Engineer: The target is the transcription repressor NadR from the Terrabacteria group, possibly just one domain of it.

Target sequence: MSAGSGDARREKIMGALRGSESPLSGAALAERCGVSRQVVVTDIALLRTRGEKIVSTNRGYVLIADGPPPRPARLFKCRHTAEQTVDELTCVVDLGGCVEDVFVNHRVYGKVSSELGISSRRDVERFMAELASGVSAPLMEVTSGYHFHHVSAGSEEALDEVERALSERGYLAEPTDYEAATFS

Starting minibinder, 90 residues: QTILRRMFDALDRFLRRLRRRYDVRVEEIPILELRRDEDDDDDDDDRRVVVFLATLLFRDRDDDDDDDYLEPRYYQFRVSRRSARIREVN

Modelled complex:
Amino acid sequence: MSAGSGDARREKIMGALRGSESPLSGAALAERCGVSRQVVVTDIALLRTRGEKIVSTNRGYVLIADGPPPRPARLFKCRHTAEQTVDELTCVVDLGGCVEDVFVNHRVYGKVSSELGISSRRDVERFMAELASGVSAPLMEVTSGYHFHHVSAGSEEALDEVERALSERGYLAEPTDYEAATFS
Amino acid sequence: QTILRRMFDALDRFLRRLRRRYDVRVEEIPILELRRDEDDDDDDDDRRVVVFLATLLFRDRDDDDDDDYLEPRYYQFRVSRRSARIREVN
Repeated sequence: MSAGSGDARREKIMGALRGSESPLSGAALAERCGVSRQVVVTDIALLRTRGEKIVSTNRGYVLIADGPPPRPARLFKCRHTAEQTVDELTCVVDLGGCVEDVFVNHRVYGKVSSELGISSRRDVERFMAELASGVSAPLMEVTSGYHFHHVSAGSEEALDEVERALSERGYLAEPTDYEAATFS
Repeated sequence: QTILRRMFDALDRFLRRLRRRYDVRVEEIPILELRRDEDDDDDDDDRRVVVFLATLLFRDRDDDDDDDYLEPRYYQFRVSRRSARIREVN
């Protein structure tokens, strides 16, 4: 069924997301489409790149077709040492924030990004274990510690607290005009 | 560390081939997956596999209009210690 066009499979994914009242896991989408979970991950990334508002949650994917965005979110440009990563992530999650991603503005390759979904101290611990093994966080080292996060939270007030906490720790950096225009 | 270097090396090699014929710009690179090939305690980053997309913007070399980009094209890279496999994804 899904061996033909990737466009047909992605439309099937969109149909499933539109028809669901609850998040759908990558495994559930893979089963419905008769493909591997890795194919679904690629499909979701492609749909997002093409403008579909698909939100990752710890229970799966949700399509935001109409109405307001799911949670308030804000872009932070950050700079700190590798040793300070635990403190950065922990202060965000303790204030009710979720670190949705990390990305760098690479001077040769542009935006290089990875999804994170860090919303608890347990997630911070898991991420730090992955960092030790050479996973996604090394992106920050490519640009001398400069990196970006989208942080979501339950309210704008929570995001204000996050911003203040990061600022007090000296972890915030000022985006360039290009970065502010391009990545927000 | 080593897997990020292999990731960028694969992308550089591919871009050099494309740029012999096209004006190409990289727009973004989401990393989709990073995993070990097997569960083995004595392994380092050598056995890691990274999967990422590269969104490439092609320009018509005959046009001077800055906004005259061709349709974006998407390439999936699967990079391991021994190989880099690249597929256009539509």

Where does the binder sit?

Analyst: All structures and binding effects here are predictions from modelled interfaces, not measurements. The site centres on the target strand from Lys111 to Glu115, which pairs with the binder's first strand through backbone hydrogen bonds. The binder's first helix covers target loop residues Tyr109, Pro138 and Leu139, while its sheet meets the target helix bearing Thr42, Ala45, Leu46 and Thr49.

Engineer: What does the first trial, E28R in the first strand, do?

Analyst: Predicted binding is improved. Binder Glu28 lies against target Lys111; arginine keeps that contact and also reaches target Thr49, while binder Glu27 gains a backbone hydrogen bond to Lys111. These gains may outweigh the two neighbouring positive charges and binder Tyr74's lost contact with target Arg50. E28R is carried forward.

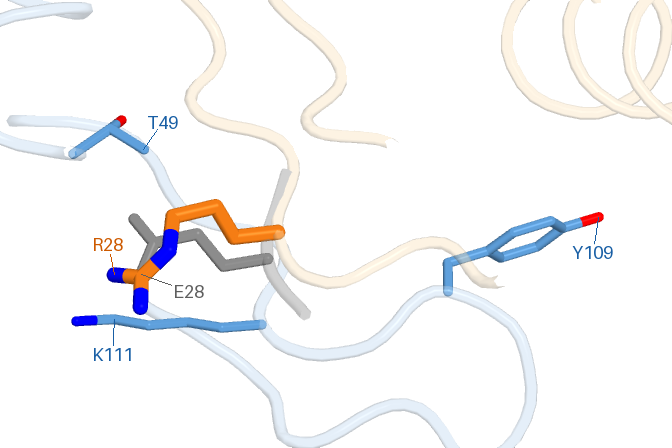
E28R near target Thr49, Tyr109 and Lys111, with the old side chain gray, the new one orange and target residues blue. These views use one predicted model apiece and draw its polar contacts as dashes; some don't hold up in repeat predictions, and the text doesn't count them.

Engineer: How about R35K, farther along that strand?

Analyst: Predicted binding is unchanged. Binder Arg35 only grazes target Gln38, and lysine keeps the charge without finding a steady partner, so little seems to be at stake. The mutation is not kept.

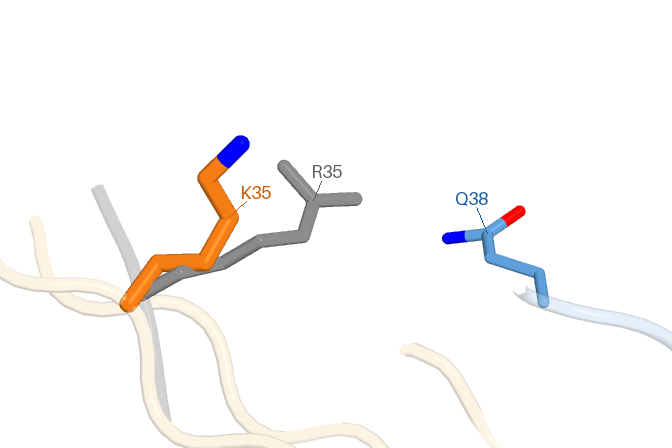
R35K beside target Gln38.

Engineer: And E27T, also in the first strand?

Analyst: It is predicted to weaken binding. Threonine generally suits strands, and it makes the same backbone hydrogen bond to target Lys111 as glutamate, so the contacts don't explain the loss. The binder keeps Glu27.

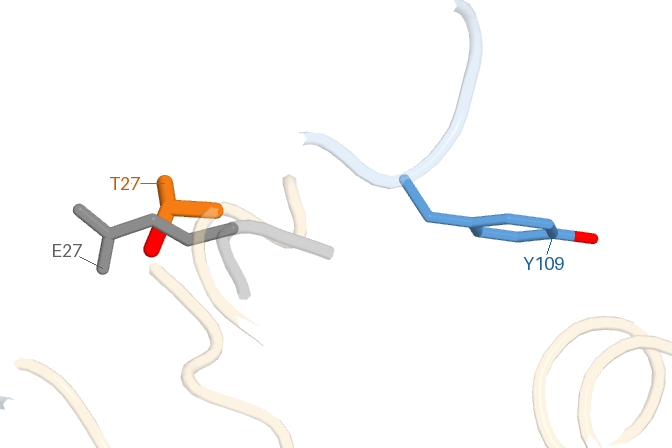
E27T with target Tyr109.

Engineer: What happens with R48Y in the binder's second strand?

Analyst: It is predicted to be tolerated, with no real gain. Neither side chain holds a contact with the target. Small packing changes elsewhere, such as binder Leu4 trading target Pro138 for Ala137, apparently balance out. The best design so far stands.

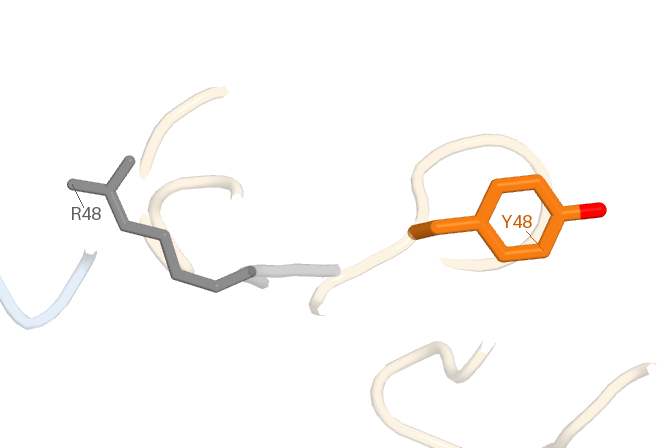
R48Y, with the old binder laid onto the new pose and no target residue close enough to draw.

Engineer: What about L4F in the first helix?

Analyst: Predicted binding is sharply reduced. Binder Leu4 nestles against target Pro138 and Leu139, whereas phenylalanine touches only Leu139. Binder Glu27 also loses its backbone bond to target Lys111. Both side chains are hydrophobic, so the likely problem is shape: a rigid ring may fit this loop poorly and disturb the strand pairing. Leucine stays.

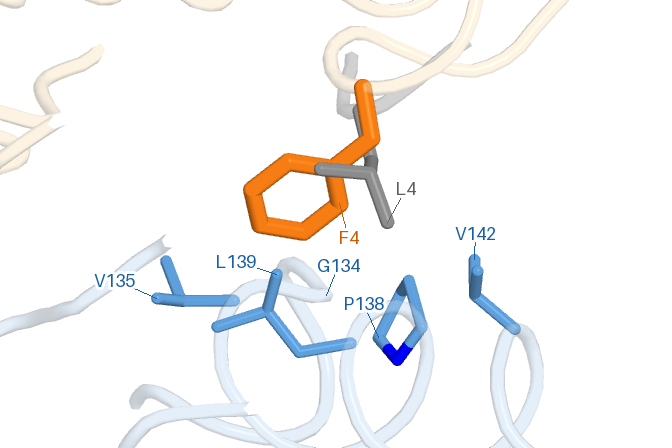
L4F among target Val135, Pro138, Leu139 and Val142.

Engineer: How does Y74Q, in the third strand, fare?

Analyst: It is expected to hurt. Binder Tyr74 spans target Leu46 and Thr49, but glutamine reaches only Leu46, and binder residues 27 and 28 lose their contacts with target Lys111. The broad ring probably covers this helix face better than a flexible amide does, and it is retained.

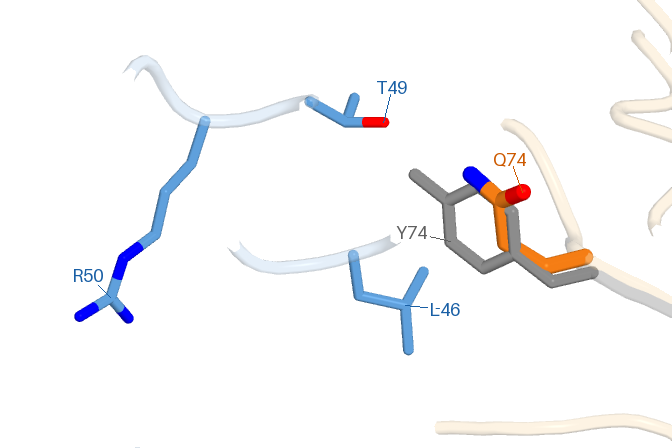
Y74Q facing target Leu46, Thr49 and Arg50.

Engineer: What does I31R do in the first strand?

Analyst: By the model, that variant is far less likely to bind. The backbone bond to target Ser113 survives, but isoleucine's packing against target Ser114 and Val135 disappears, and the binder shifts position. A long, charged side chain seems a poor substitute for a compact hydrophobic one here, so Ile31 remains in the binder.

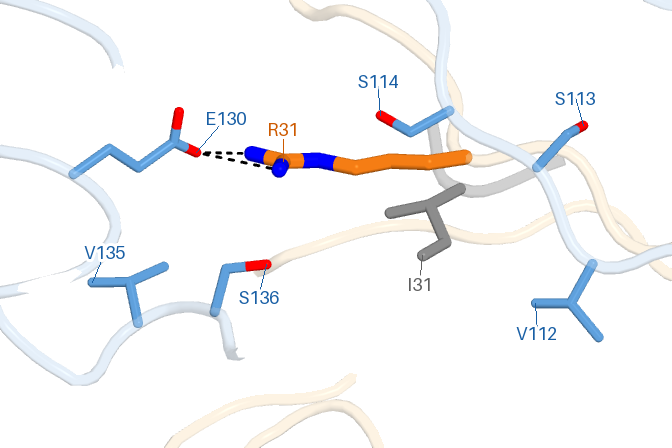
I31R near target Val112, Ser113, Ser114 and Val135.

Engineer: And V26L+E27I+I29V+L32I, all along that strand?

Analyst: Together they are predicted to weaken binding. The backbone pairing holds, and binder Leu26 still meets target Tyr109, but shortening binder Ile29 to valine removes its contact with that ring. Binder residue 32 trades target Thr42 for Val41. Thinner coverage of Tyr109 is a plausible cause, though no mutation is isolated. None is kept.

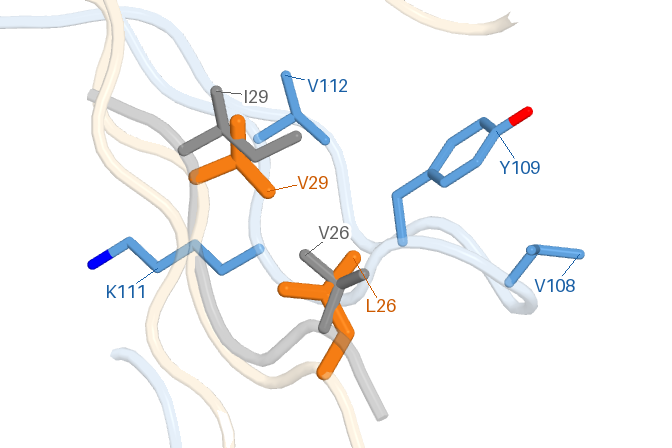
I29V and V26L with target Val108, Tyr109, Lys111 and Val112.

Engineer: What comes of D45E, in a binder loop?

Analyst: Predicted binding stays about the same. Neither acid has a lasting contact with the target, and the charge is conserved, so the extra length probably matters little. The best design so far still carries only E28R.

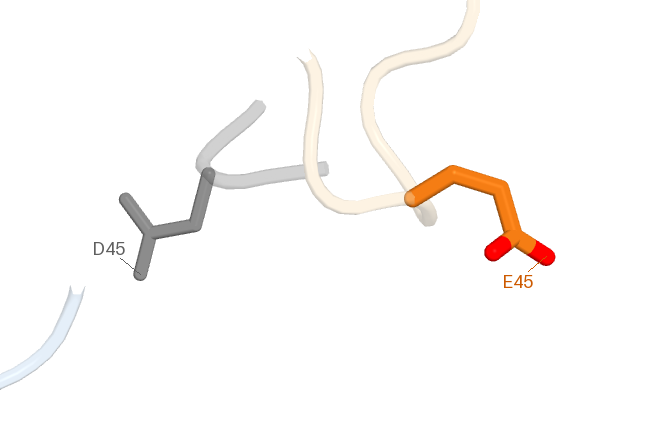
D45E, with the old binder laid onto the new pose and no target residue within drawing range.

Engineer: How does L11K+R35K+D45E+Y74F turn out?

Analyst: It is predicted to be severely damaging. The binder can no longer be placed reliably, so its new contacts are unknown. R35K and D45E are each neutral alone, which casts suspicion on the others. L11K puts a charge where binder Leu11 rests on target Tyr109, and Y74F removes the hydroxyl from the ring covering target Leu46 and Thr49. Their effects can't be separated, and the set is dropped.

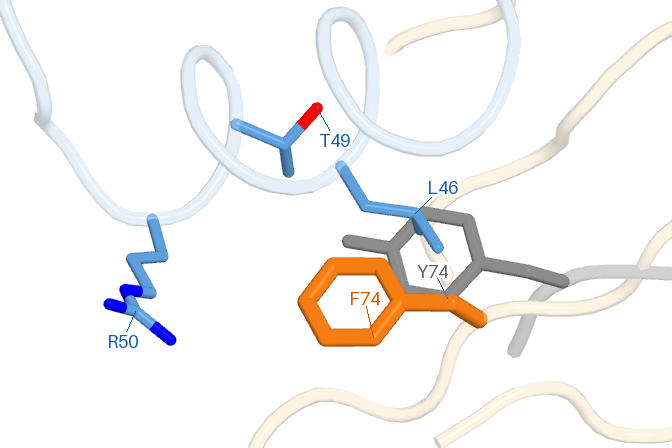
Y74F with target Leu46, Thr49 and Arg50.

Engineer: What about R16A+E27T+P30K+R61K?

Analyst: This set is predicted to be advantageous. Binder Pro30 only brushes target Ser113, whereas Lys30 lies against target Glu115 and forms a salt bridge with it, despite target Arg48 nearby. Replacing proline may also suit the strand. Binder Thr27 keeps the backbone bond to target Lys111, and binder positions 16 and 61 have no steady contacts before or after. Since E27T alone is unfavorable, P30K is a plausible contributor, but it is not isolated. All four are carried forward.

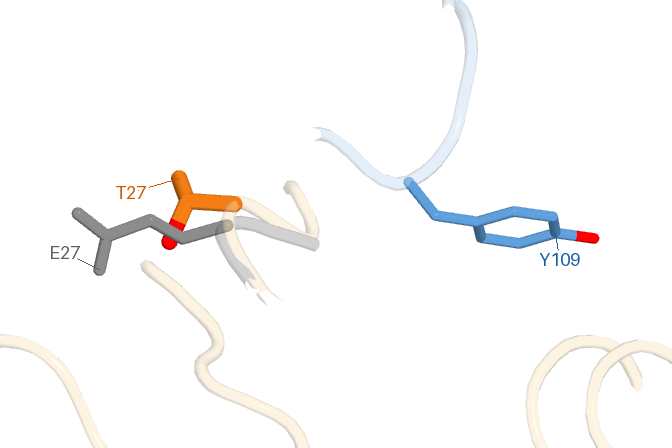
E27T near target Tyr109.

Engineer: On that background, what does V26A+R28M+I29M+L34Q do?

Analyst: Predicted binding is greatly reduced, and no trustworthy arrangement of the complex emerges. Beforehand, binder Val26 and Ile29 touch target Tyr109, Ile29 also meets target Val112, and binder Leu34 covers target Val135 and Ser136. Shrinking, reshaping and adding polarity to these hydrophobic residues at once may remove too much support. The set is discarded.

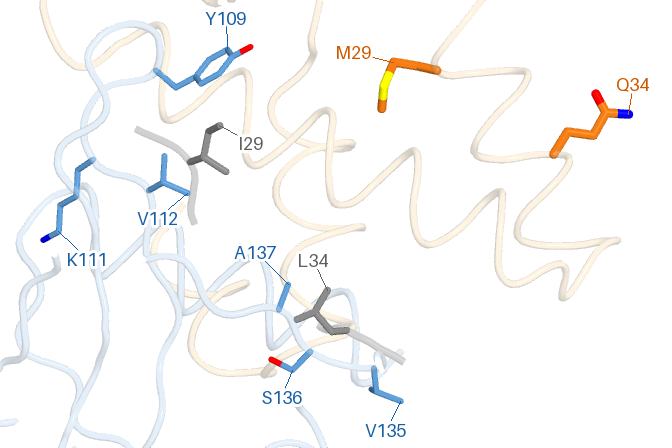
L34Q and I29M, laid onto the earlier design's pose, with target Tyr109, Val112, Val135 and Ser136.

Engineer: And D12L+E33D+L34F+R35M?

Analyst: It is expected to hurt badly. Binder Leu12 still touches target Tyr109, with a backbone hydrogen bond, but lacks aspartate's polar side chain, and binder Phe8 and Leu11 both lose that ring. Binder Phe34 keeps target Val135 but not Ser136. There are new salt bridges, from binder Asp33 to target Arg37 and binder Arg5 to target Glu141, yet they apparently cannot replace the helix's lost packing. Nothing is adopted.

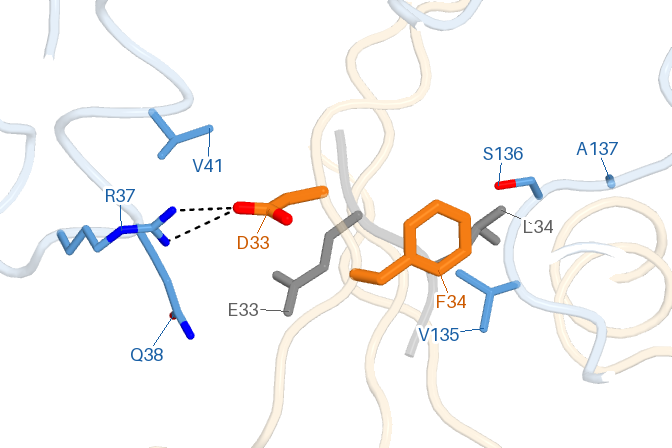
L34F and E33D near target Arg37, Gln38, Val135 and Ser136.

Engineer: What does N90V do at the binder's C-terminus?

Analyst: The model makes that variant less likely to bind. Either residue forms a backbone hydrogen bond to target Arg10. Elsewhere, binder Ile31 gains packing while binder Asp12 and Leu34 lose some, so the contacts offer no clear explanation. Asparagine stays.

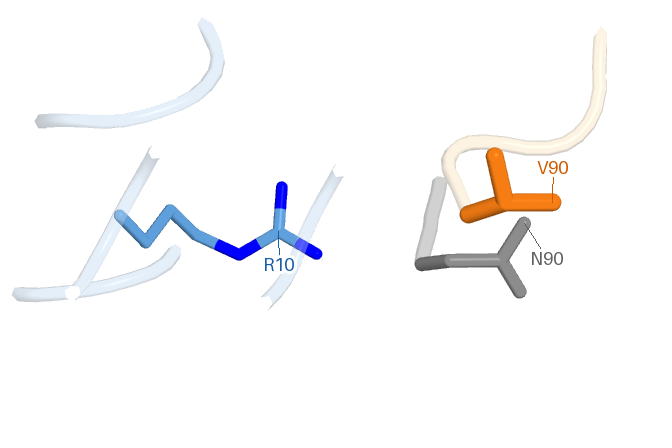
N90V beside target Arg10.

Engineer: How about D68A, in a binder loop?

Analyst: The mutation is predicted to be tolerated. Neither aspartate nor alanine engages the target, so this charge appears dispensable. With no gain, the best design so far stays as it is.

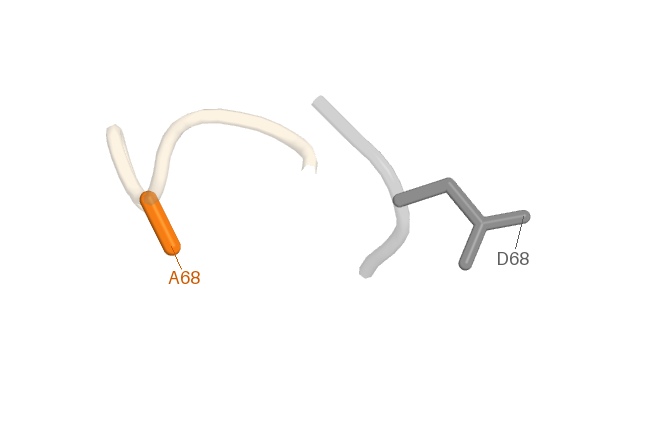
D68A, with the old binder laid onto the new pose and no target residue near enough to show.

Engineer: What is the result of K30R+I31V+L34M+V51I?

Analyst: Predicted binding is reduced. Binder Arg30 keeps the positive charge but loses the salt bridge to target Glu115, and binder Met34 gives up leucine's contacts with target Val135 and Ser136. Binder Val31 preserves the backbone bond to target Ser113, while binder position 51 still just skims target Gln38. Either loss could contribute, and the set is left behind.

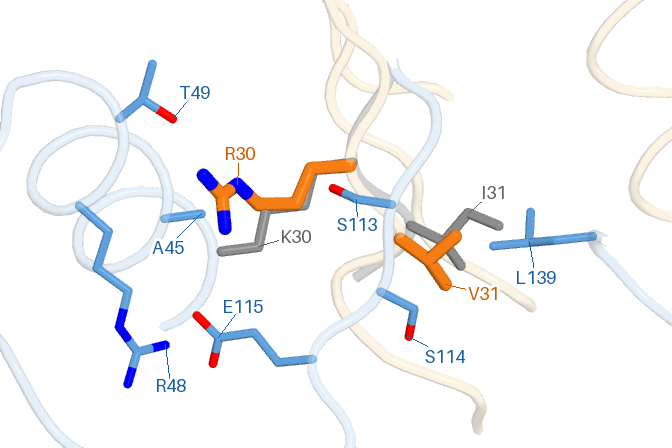
I31V and K30R with target Arg48, Ser113, Ser114 and Glu115.

Engineer: And F8V, in the first helix?

Analyst: It is predicted to weaken binding drastically. Binder Phe8 sits against target Tyr109, and with valine there the model finds no dependable placement. Valine is shorter, lacks an aromatic face and is less suited to helices, so both packing and helix stability may suffer. Phenylalanine is retained.

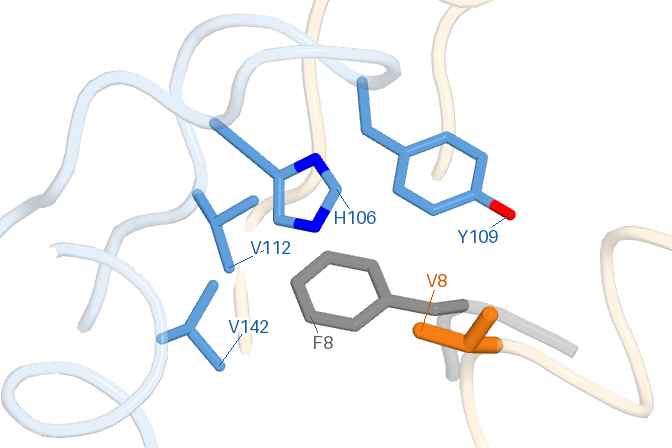
F8V among target His106, Tyr109, Val112 and Val142.

Engineer: What happens with D12W+L32Y+E33S+N90L?

Analyst: The combination is predicted to be highly damaging. Binder Trp12 loses aspartate's hydrogen bond to target Tyr109 and, for all its bulk, hardly meets the ring. Binder residue 32 moves from target Thr42 to Ala45, binder Ser33 has no steady partner, and binder residue 90 switches its backbone bond from target Arg10 to Arg9. The looser hold on Tyr109 may matter, but the trial doesn't separate the causes. None is kept.

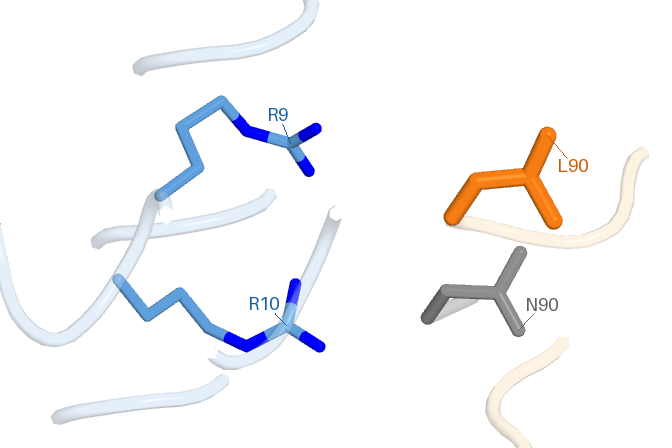
N90L with target Arg9 and Arg10.

Engineer: Which design comes out best overall?

Analyst: The one carrying R16A+E27T+E28R+P30K+R61K. Its predicted binding is improved over the start, and its interface is modelled with confidence.

Final sequence: QTILRRMFDALDRFLARLRRRYDVRVTRIKILELRRDEDDDDDDDDRRVVVFLATLLFRDKDDDDDDDYLEPRYYQFRVSRRSARIREVN

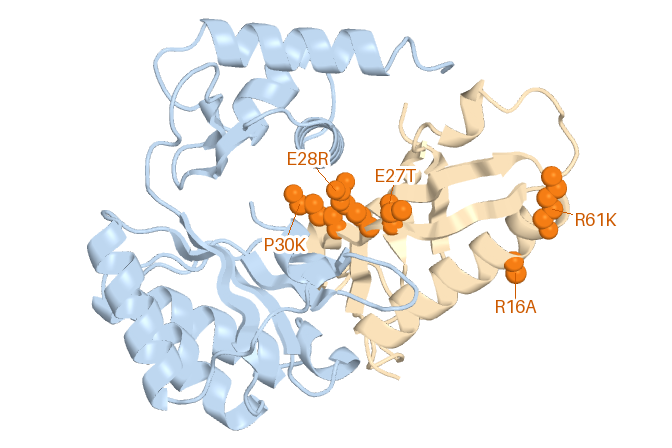
The final complex, with the target pale blue, the binder pale orange and side chains that differ from the start as orange spheres.

Engineer: So what does this target want from a binder?

Analyst: The predictions favor a strand whose backbone, at binder positions 27, 29 and 31, pairs with target Lys111 and Ser113. Pairing alone is not enough, since several poorer variants keep it. They also favor surrounding target Tyr109 with the binder's aromatic Phe8, aliphatic Leu11, Val26 and Ile29, and hydrogen-bonding Asp12.

Single mutations give the clearest support for binder Leu4, Phe8, Ile31 and Tyr74: branched hydrophobic side chains at 4 and 31, and rings at 8 and 74. Arginine also beats glutamate at 28, and asparagine beats valine at 90. Support for binder Lys30 opposite target Glu115, and binder Leu34 against target Val135, comes only from combined mutations.

The predictions argue against phenylalanine at binder position 4, arginine at 31, replacing those rings with smaller side chains, or giving up packing on target Tyr109 for salt bridges elsewhere. Single changes at binder positions 35, 45, 48 and 68, which hardly engage the target, leave predicted binding unchanged.